# Mutating an antibody Fv against a head-tail connector protein

The target is a head-tail connector protein from Comamonadaceae: MITSLDLARRYCRASTSDDVLLTLLVEAAEGLAEKFLNRKVFADQVALDAALADGTAGDSPMVANAQFRAAVLEMVSDRYDKRGDQPTPAAMTRAERILWTDRVGLGV

The starting Fv, numbered sequentially along each chain, is: VH: QVQLVQSGAEVKKPGSSVKVSCKASGGTSRNYYDSWVRQAPGQGLEWMGGIIPILGLTNYAQKFQGRVTITADESTSTAYMELSSLRSEDTAVYYCAREESPSGSGFYSREDVALIWGQGTTVTVSS VL: QSALTQPASVSASPGQSITISCTGTSSDNGGLGYVSWYQQHPGKAPKLLIFDNSKRPSGVSHRFSGSKSGNTASLTISGLQAEDEADYYCSSYDSSRNTVFGTGTKVTVL

Predicted complex (target, then binder):
């Protein structure tokens, strides 16, 4: 997990009784963000370096930045507030805008 | 489907500027990336830069930094590329290309995302 | 950033298979980043054939396949047809995610 549970709790204004739910929401949102970026994302440089040495970093790895965590929190807060199975299209669109400059696209 | 229609051919004198437009129709998302690629006669493709219109964020190839300006008008769904201080080497066909973001669901395949090209705009720089 | 190196031309007879190489500057992981391939007929805009090294967009024939190993990518056209006569370009992203095109390959169907 890259985005801290404490940060997610504060962002959602949630209590610790929601920690199991928030963990699920953070992990799901991080997966969606990685899929959109077309990149594996690592919590820090140490984790990335280990994955490079192990051959598990993929073709365009990156270290998580503030934009990645902000996009994850956008999706987490939307699902937390609306109790949906997925982020709403509006929340996805906002998250994608945040992530776009780090995205590896279709070749142009 | 998205279609990109570019402005017409232009003949320019050295030292002048050209501004090529790229108008989109049929788009389903406000999240998209527009690129500009040129091709001199008998030569290969050359990336010039791109823009994320909703954010107004641009990226330019180093070769064109300082001479190229890429802009967009969301209200008309039109992107623009302006190249200044034209030289005969700038004679080329200029293409715009668009990659649209997913529909905001995050669940569709990348194989369904289209890269769409405009028809090209011929710019001729001669004295 | 230097253009990616491709052979200038390749030719073969209808029904044969050809492979076009694309070699270039290494990425952060010691090889090429994601590679795309484009087909361009004379007077037309390029058309995306392959992205993410080996994936085909919807509507692109399975006769086109892509692969990548280290600093070299390959496009293979199987069952060559007259309509495949065109110019082919690879592309990749540099470390700043700027696009770099290959030098281009003219395919002639004999």

All structures and binding effects here are predicted by computation, not measured in a laboratory.

## Step 1

Heavy-chain Asn31Tyr, Glu99Leu and Gly104Trp accompany light-chain Tyr93Leu. Asn31 hydrogen-bonds to target Arg97, Glu99 forms a salt bridge with target Arg103, and Gly104 grazes target Pro89 and Thr93. Tyr93 lies along the target's C-terminal tail.

Predicted affinity falls sharply, and the complex cannot be modelled reliably. Losing the salt bridge and tail contacts may contribute, but the four effects are inseparable.

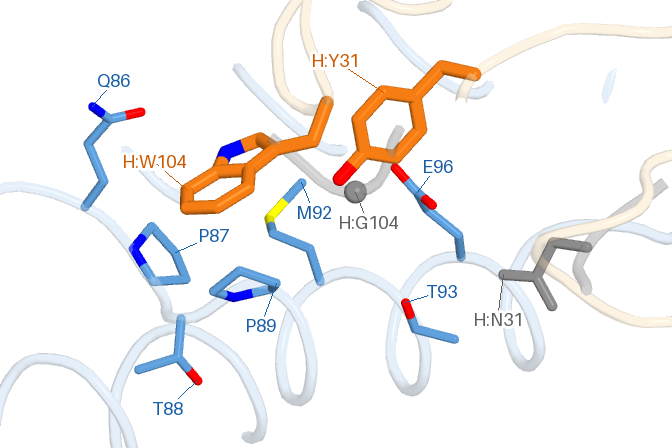
Heavy-chain Gly104Trp and Asn31Tyr near target Pro89, Thr93 and Glu96, with old side chains gray, new ones orange and target residues blue. Here and below, any dashes link polar atoms that lie close in one sampled model; a bond that most other predictions lack is treated as absent in the text.

## Step 2

Light-chain Tyr34Gly removes a CDR-L1 ring that rests against target Asn38, Asp59, Ser60 and Val104 and hydrogen-bonds to the Asn38 backbone.

Computed binding goes down steeply, with no dependable placement of the antibody. The tyrosine probably anchors the interface by bridging three target loops, which glycine cannot do.

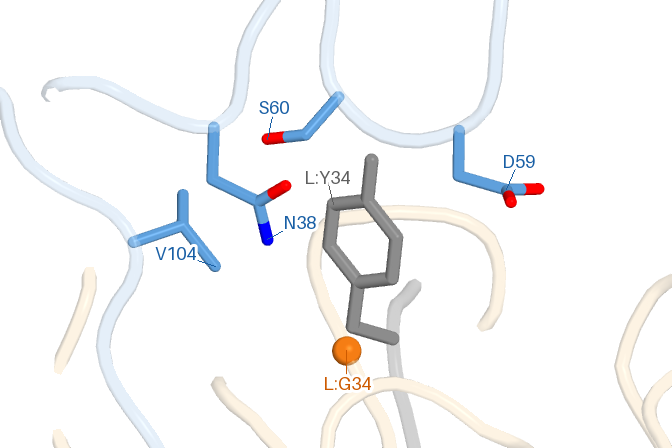
Light-chain Tyr34Gly with target Asn38, Asp59, Ser60 and Val104.

## Step 3

Heavy-chain Gly106Tyr changes a CDR-H3 residue with no consistent target contact.

Predicted affinity rises, and this variant becomes the parent sequence. The tyrosine nestles against target Phe36, Trp100 and Arg103, while its backbone hydrogen-bonds to target Glu96. A ring likely suits this previously unused, partly aromatic surface.

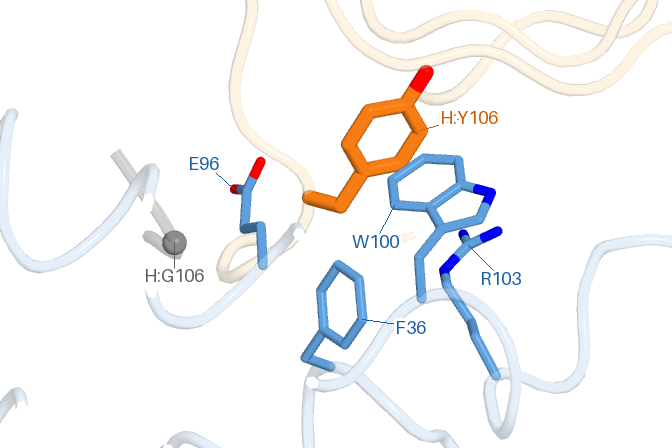
Heavy-chain Gly106Tyr with target Phe36, Glu96, Trp100 and Arg103.

## Step 4

Heavy-chain Phe107Ala joins light-chain Tyr34Asn and Asp52Leu. Phe107 sits against target Leu32, Phe36, Met92 and Glu96, while Tyr34 and Asp52 both hydrogen-bond to target Asn38.

The variant ranks far lower than the parent sequence, and its binding mode is unresolved. Losing the Tyr34 ring could be enough, judging from step 2, though the other mutations also remove contacts.

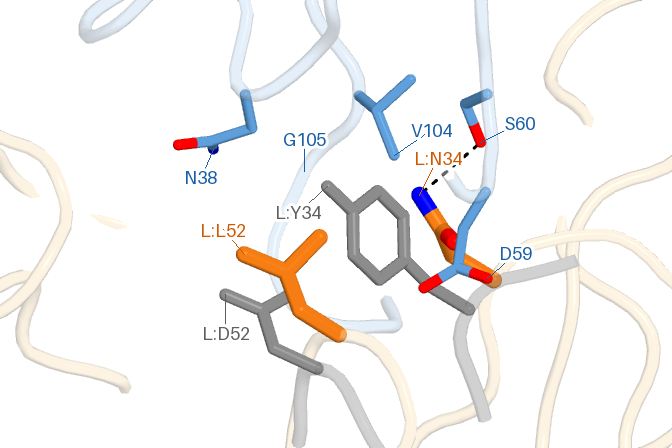
Light-chain Tyr34Asn and Asp52Leu with target Asn38, Asp59 and Val104.

## Step 5

Heavy-chain Phe107Leu, on its own, replaces the ring lying against target Leu32, Phe36, Met92 and Glu96.

Predicted affinity decreases. Of those four partners, the new side chain reaches only Leu32. Being hydrophobic is apparently insufficient: this patch on the target's helices seems to need a broad aromatic face.

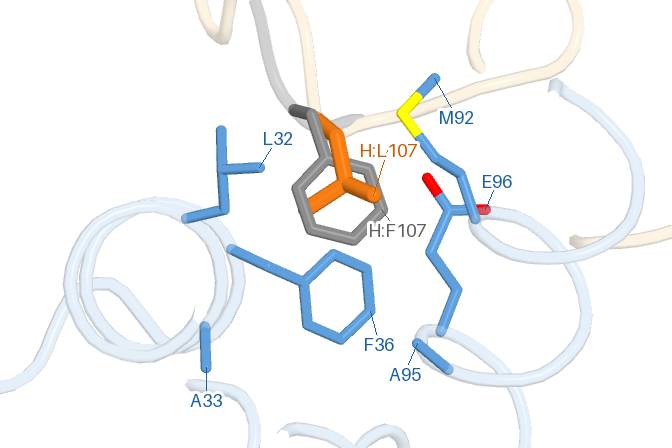
Heavy-chain Phe107Leu with target Leu32, Phe36, Met92 and Glu96.

## Step 6

The heavy chain receives Arg30Pro, Ser35Asp and Phe107Val. Arg30 skims target Thr93, Ser35 hydrogen-bonds to the backbone of target Val108, and Phe107 covers the helical patch.

This variant is inferior by the score. The antibody docks differently, and none of the new residues keeps a stable contact. Valine is probably too short, and aspartate may repel the target's terminal carboxylate at Val108.

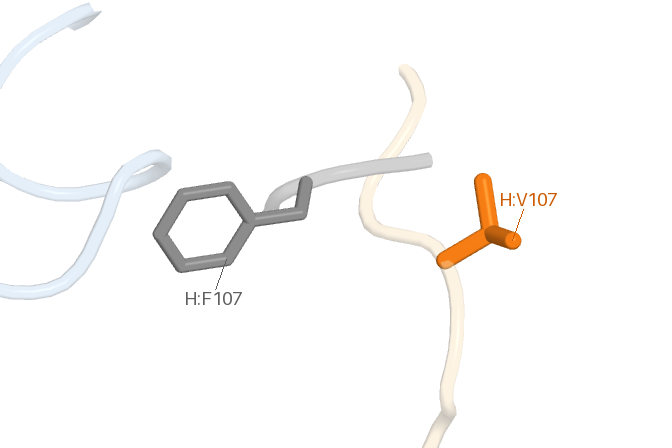
Heavy-chain Phe107Val, with no target residue near enough to draw.

## Step 7

Heavy-chain Glu99Ile is combined with light-chain Tyr34Ser and Ser91Phe. Glu99 pairs with target Arg103 and bonds to the target Leu106 backbone, Tyr34 bridges the target loops, and Ser91 brushes target Gly107.

Computed binding goes down heavily, leaving no trustworthy model of the complex. Removing Tyr34 is again a plausible cause, so the separate costs of the other mutations are unknown.

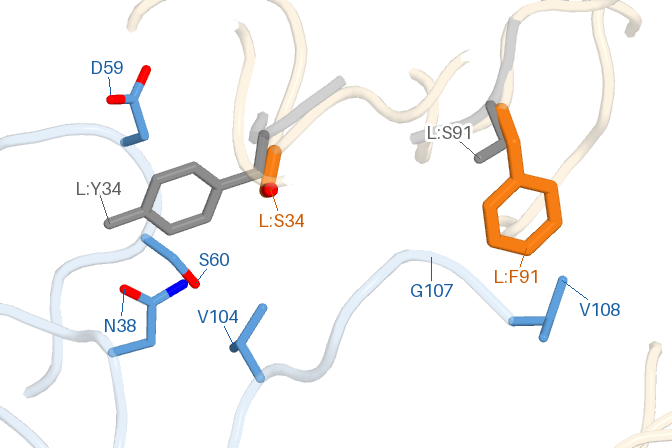
Light-chain Tyr34Ser and Ser91Phe with target Asn38, Val104, Gly107 and Val108.

## Step 8

Heavy-chain Asn31Val, Tyr33Lys and Leu55Asn come with light-chain Gly33Ser. In the parent sequence, Asn31 contacts target Glu96 and Trp100, and Tyr33 touches target Val108. Leu55 only grazes target Arg97 and Trp100, as Gly33 does target Asp59.

Predicted affinity increases greatly, making this the new parent sequence. Val31 leans on target Glu96 and Trp100. Lys33 lies against Trp100 and hydrogen-bonds to the Val108 backbone, where its positive charge may complement the target's C-terminus. Asn55 and Ser33 make only glancing contacts. The gain belongs to the set as a whole.

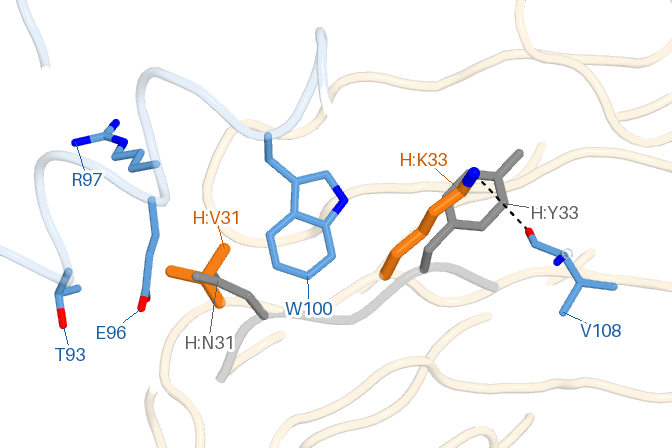
Heavy-chain Asn31Val and Tyr33Lys with target Glu96, Trp100 and Val108.

## Step 9

Heavy-chain Arg30Ile alters a CDR-H1 residue that now rests on target Thr93.

The mutant ranks lower. Isoleucine still touches Thr93, so that contact does not explain the result. The cost may be indirect: although some contacts form elsewhere, heavy-chain Val31 and Tyr106 both lose their packing against target Glu96.

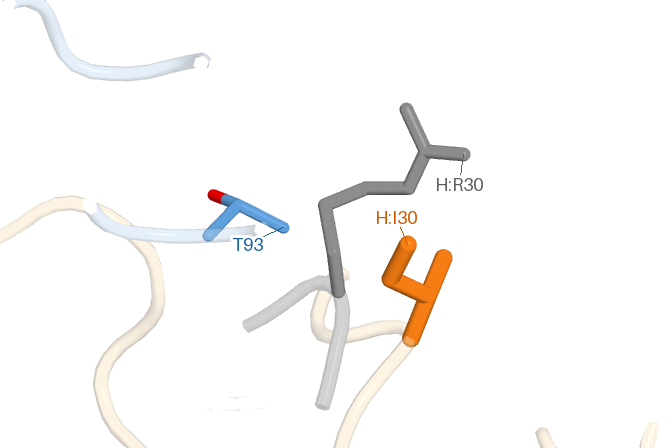
Heavy-chain Arg30Ile with target Thr93.

## Step 10

Heavy-chain Arg110Gln neutralizes a CDR-H3 residue close to the similarly charged target Arg103. Arg110 also touches target Asn38 and hydrogen-bonds to the backbone of target Val104 and Gly105.

Predicted affinity falls. Glutamine bonds instead to target Arg103 and the target Lys35 backbone. Arginine's grip on the tail backbone seems to be worth more than relief from charge repulsion.

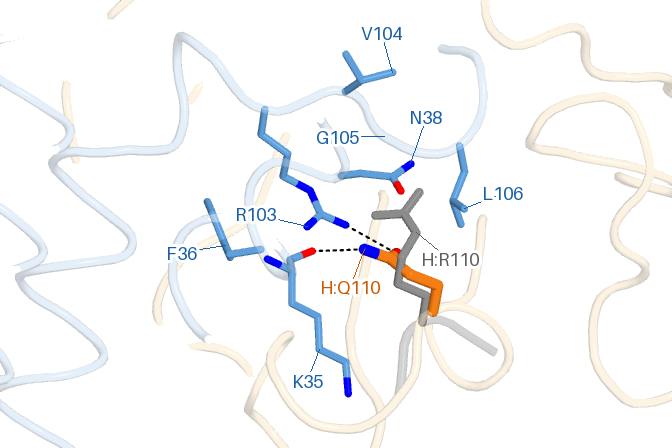
Heavy-chain Arg110Gln with target Lys35, Arg103, Val104 and Gly105.

## Step 11

Heavy-chain Ile52Ala, Tyr106Ser and Ser109Pro accompany light-chain Tyr93Asp. Ile52 contacts target Trp100 and Thr101, Tyr106 spans target Phe36, Glu96, Trp100 and Arg103, and Ser109 has no lasting partner. Tyr93 hydrogen-bonds to the backbone of target Gly105 and Gly107.

By the score, the result is far inferior. Ala52 keeps only Trp100, Ser106 keeps Phe36 and Glu96, Pro109 meets target Lys35, and Asp93 hardly reaches the tail. Heavy-chain Glu99 also loses its salt bridge, suggesting that the combined changes disturb neighbouring contacts.

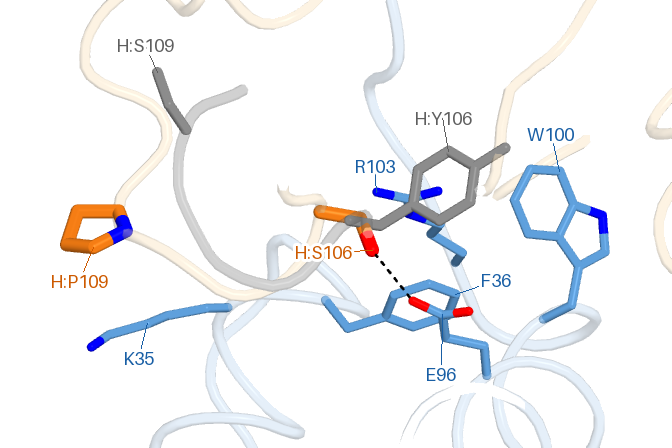
Heavy-chain Tyr106Ser and Ser109Pro with target Lys35, Phe36, Glu96 and Trp100.

## Step 12

Heavy-chain Ser101Met joins light-chain Leu32Asn and Tyr93Glu. Ser101 currently has no persistent contact, Leu32 skims target Asp59, and Tyr93 holds the tail between target Val104 and Gly107.

Computed binding goes up, and the variant takes over as the parent sequence. Met101 fits against target Phe36, Glu96, Arg97 and Trp100, while Asn32 hydrogen-bonds to the backbone of target Gly58 and Ser60. Glu93 only brushes the target. The added contacts plausibly outweigh the lost tyrosine, though no mutation is tested alone.

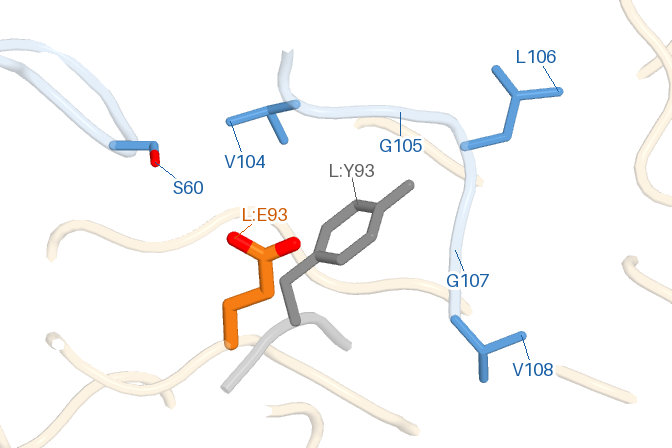
Light-chain Tyr93Glu with target Ser60, Val104, Gly105 and Gly107.

## Step 13

Heavy-chain Tyr106Gly and Arg110Pro are paired with light-chain Glu93Arg and Arg97His. Tyr106 now rests on target Met92, Arg110 grips the tail backbone, and Glu93 grazes target Ser60 and Val104. Arg97 hydrogen-bonds to the backbone of target Thr101, Asp102 and Arg103.

Predicted affinity decreases drastically, and no reliable complex emerges. Removing two backbone-binding arginines while reversing step 3 probably costs too much, but the individual shares are unknown.

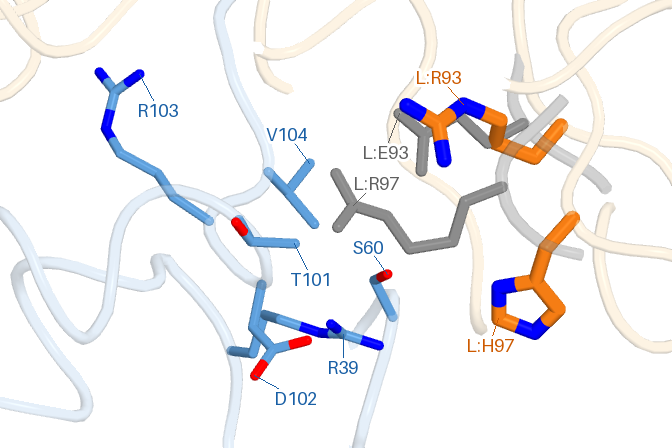
Light-chain Arg97His and Glu93Arg with target Ser60, Thr101, Asp102 and Arg103.

## Step 14

Heavy-chain Leu115Phe enlarges a CDR-H3 residue that touches target Val108.

The variant ranks lower than the parent sequence. Phenylalanine contacts target Gly107 instead, and heavy-chain Met101 loses touch with target Glu96 and Arg97. The ring may be too bulky for the pocket around the tail, shifting the fit.

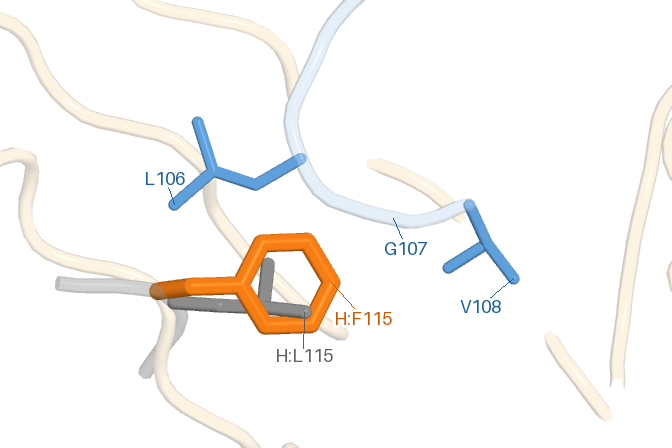
Heavy-chain Leu115Phe with target Leu106, Gly107 and Val108.

## The resulting design

The best design comes from step 12. It ranks far higher than the starting Fv and has a confidently predicted interface. It carries heavy-chain Asn31Val, Tyr33Lys, Leu55Asn, Ser101Met and Gly106Tyr, plus light-chain Leu32Asn, Gly33Ser and Tyr93Glu.

Its sequence is: VH: QVQLVQSGAEVKKPGSSVKVSCKASGGTSRVYKDSWVRQAPGQGLEWMGGIIPINGLTNYAQKFQGRVTITADESTSTAYMELSSLRSEDTAVYYCAREEMPSGSYFYSREDVALIWGQGTTVTVSS VL: QSALTQPASVSASPGQSITISCTGTSSDNGGNSYVSWYQQHPGKAPKLLIFDNSKRPSGVSHRFSGSKSGNTASLTISGLQAEDEADYYCSSEDSSRNTVFGTGTKVTVL

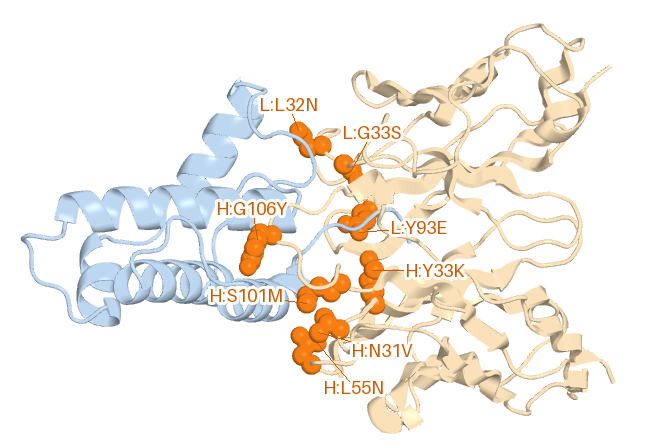
The whole final complex, with the target pale blue, the binder pale orange and side chains that differ from the start as orange spheres.

## What this target wants

The predictions favor enclosing the target's tail, Arg103 to Val108. Heavy-chain Glu99 supplies a negative partner for Arg103, while heavy-chain Arg110 and light-chain Arg97 donate hydrogen bonds to the backbone. Hydrophobic side chains surround target Leu106 and Val108, with leucine preferred over phenylalanine at heavy-chain 115.

On the target's helices, around Phe36, Met92 and Trp100, the models favor heavy-chain Tyr106 and Phe107, although Phe107 is not among the final model's main contacts. Heavy-chain Val31 and Met101 add nonpolar packing there, each introduced within a favorable combination. The target loops at Asn38 and Gly58 to Ser60 suit light-chain Tyr34, backed by polar light-chain Asn32, Asp52, Asn53 and Lys68.

The predictions argue against shrinking light-chain Tyr34 or heavy-chain Phe107, enlarging heavy-chain Leu115, or replacing heavy-chain Arg30 or Arg110, even though both arginines sit near positive target residues.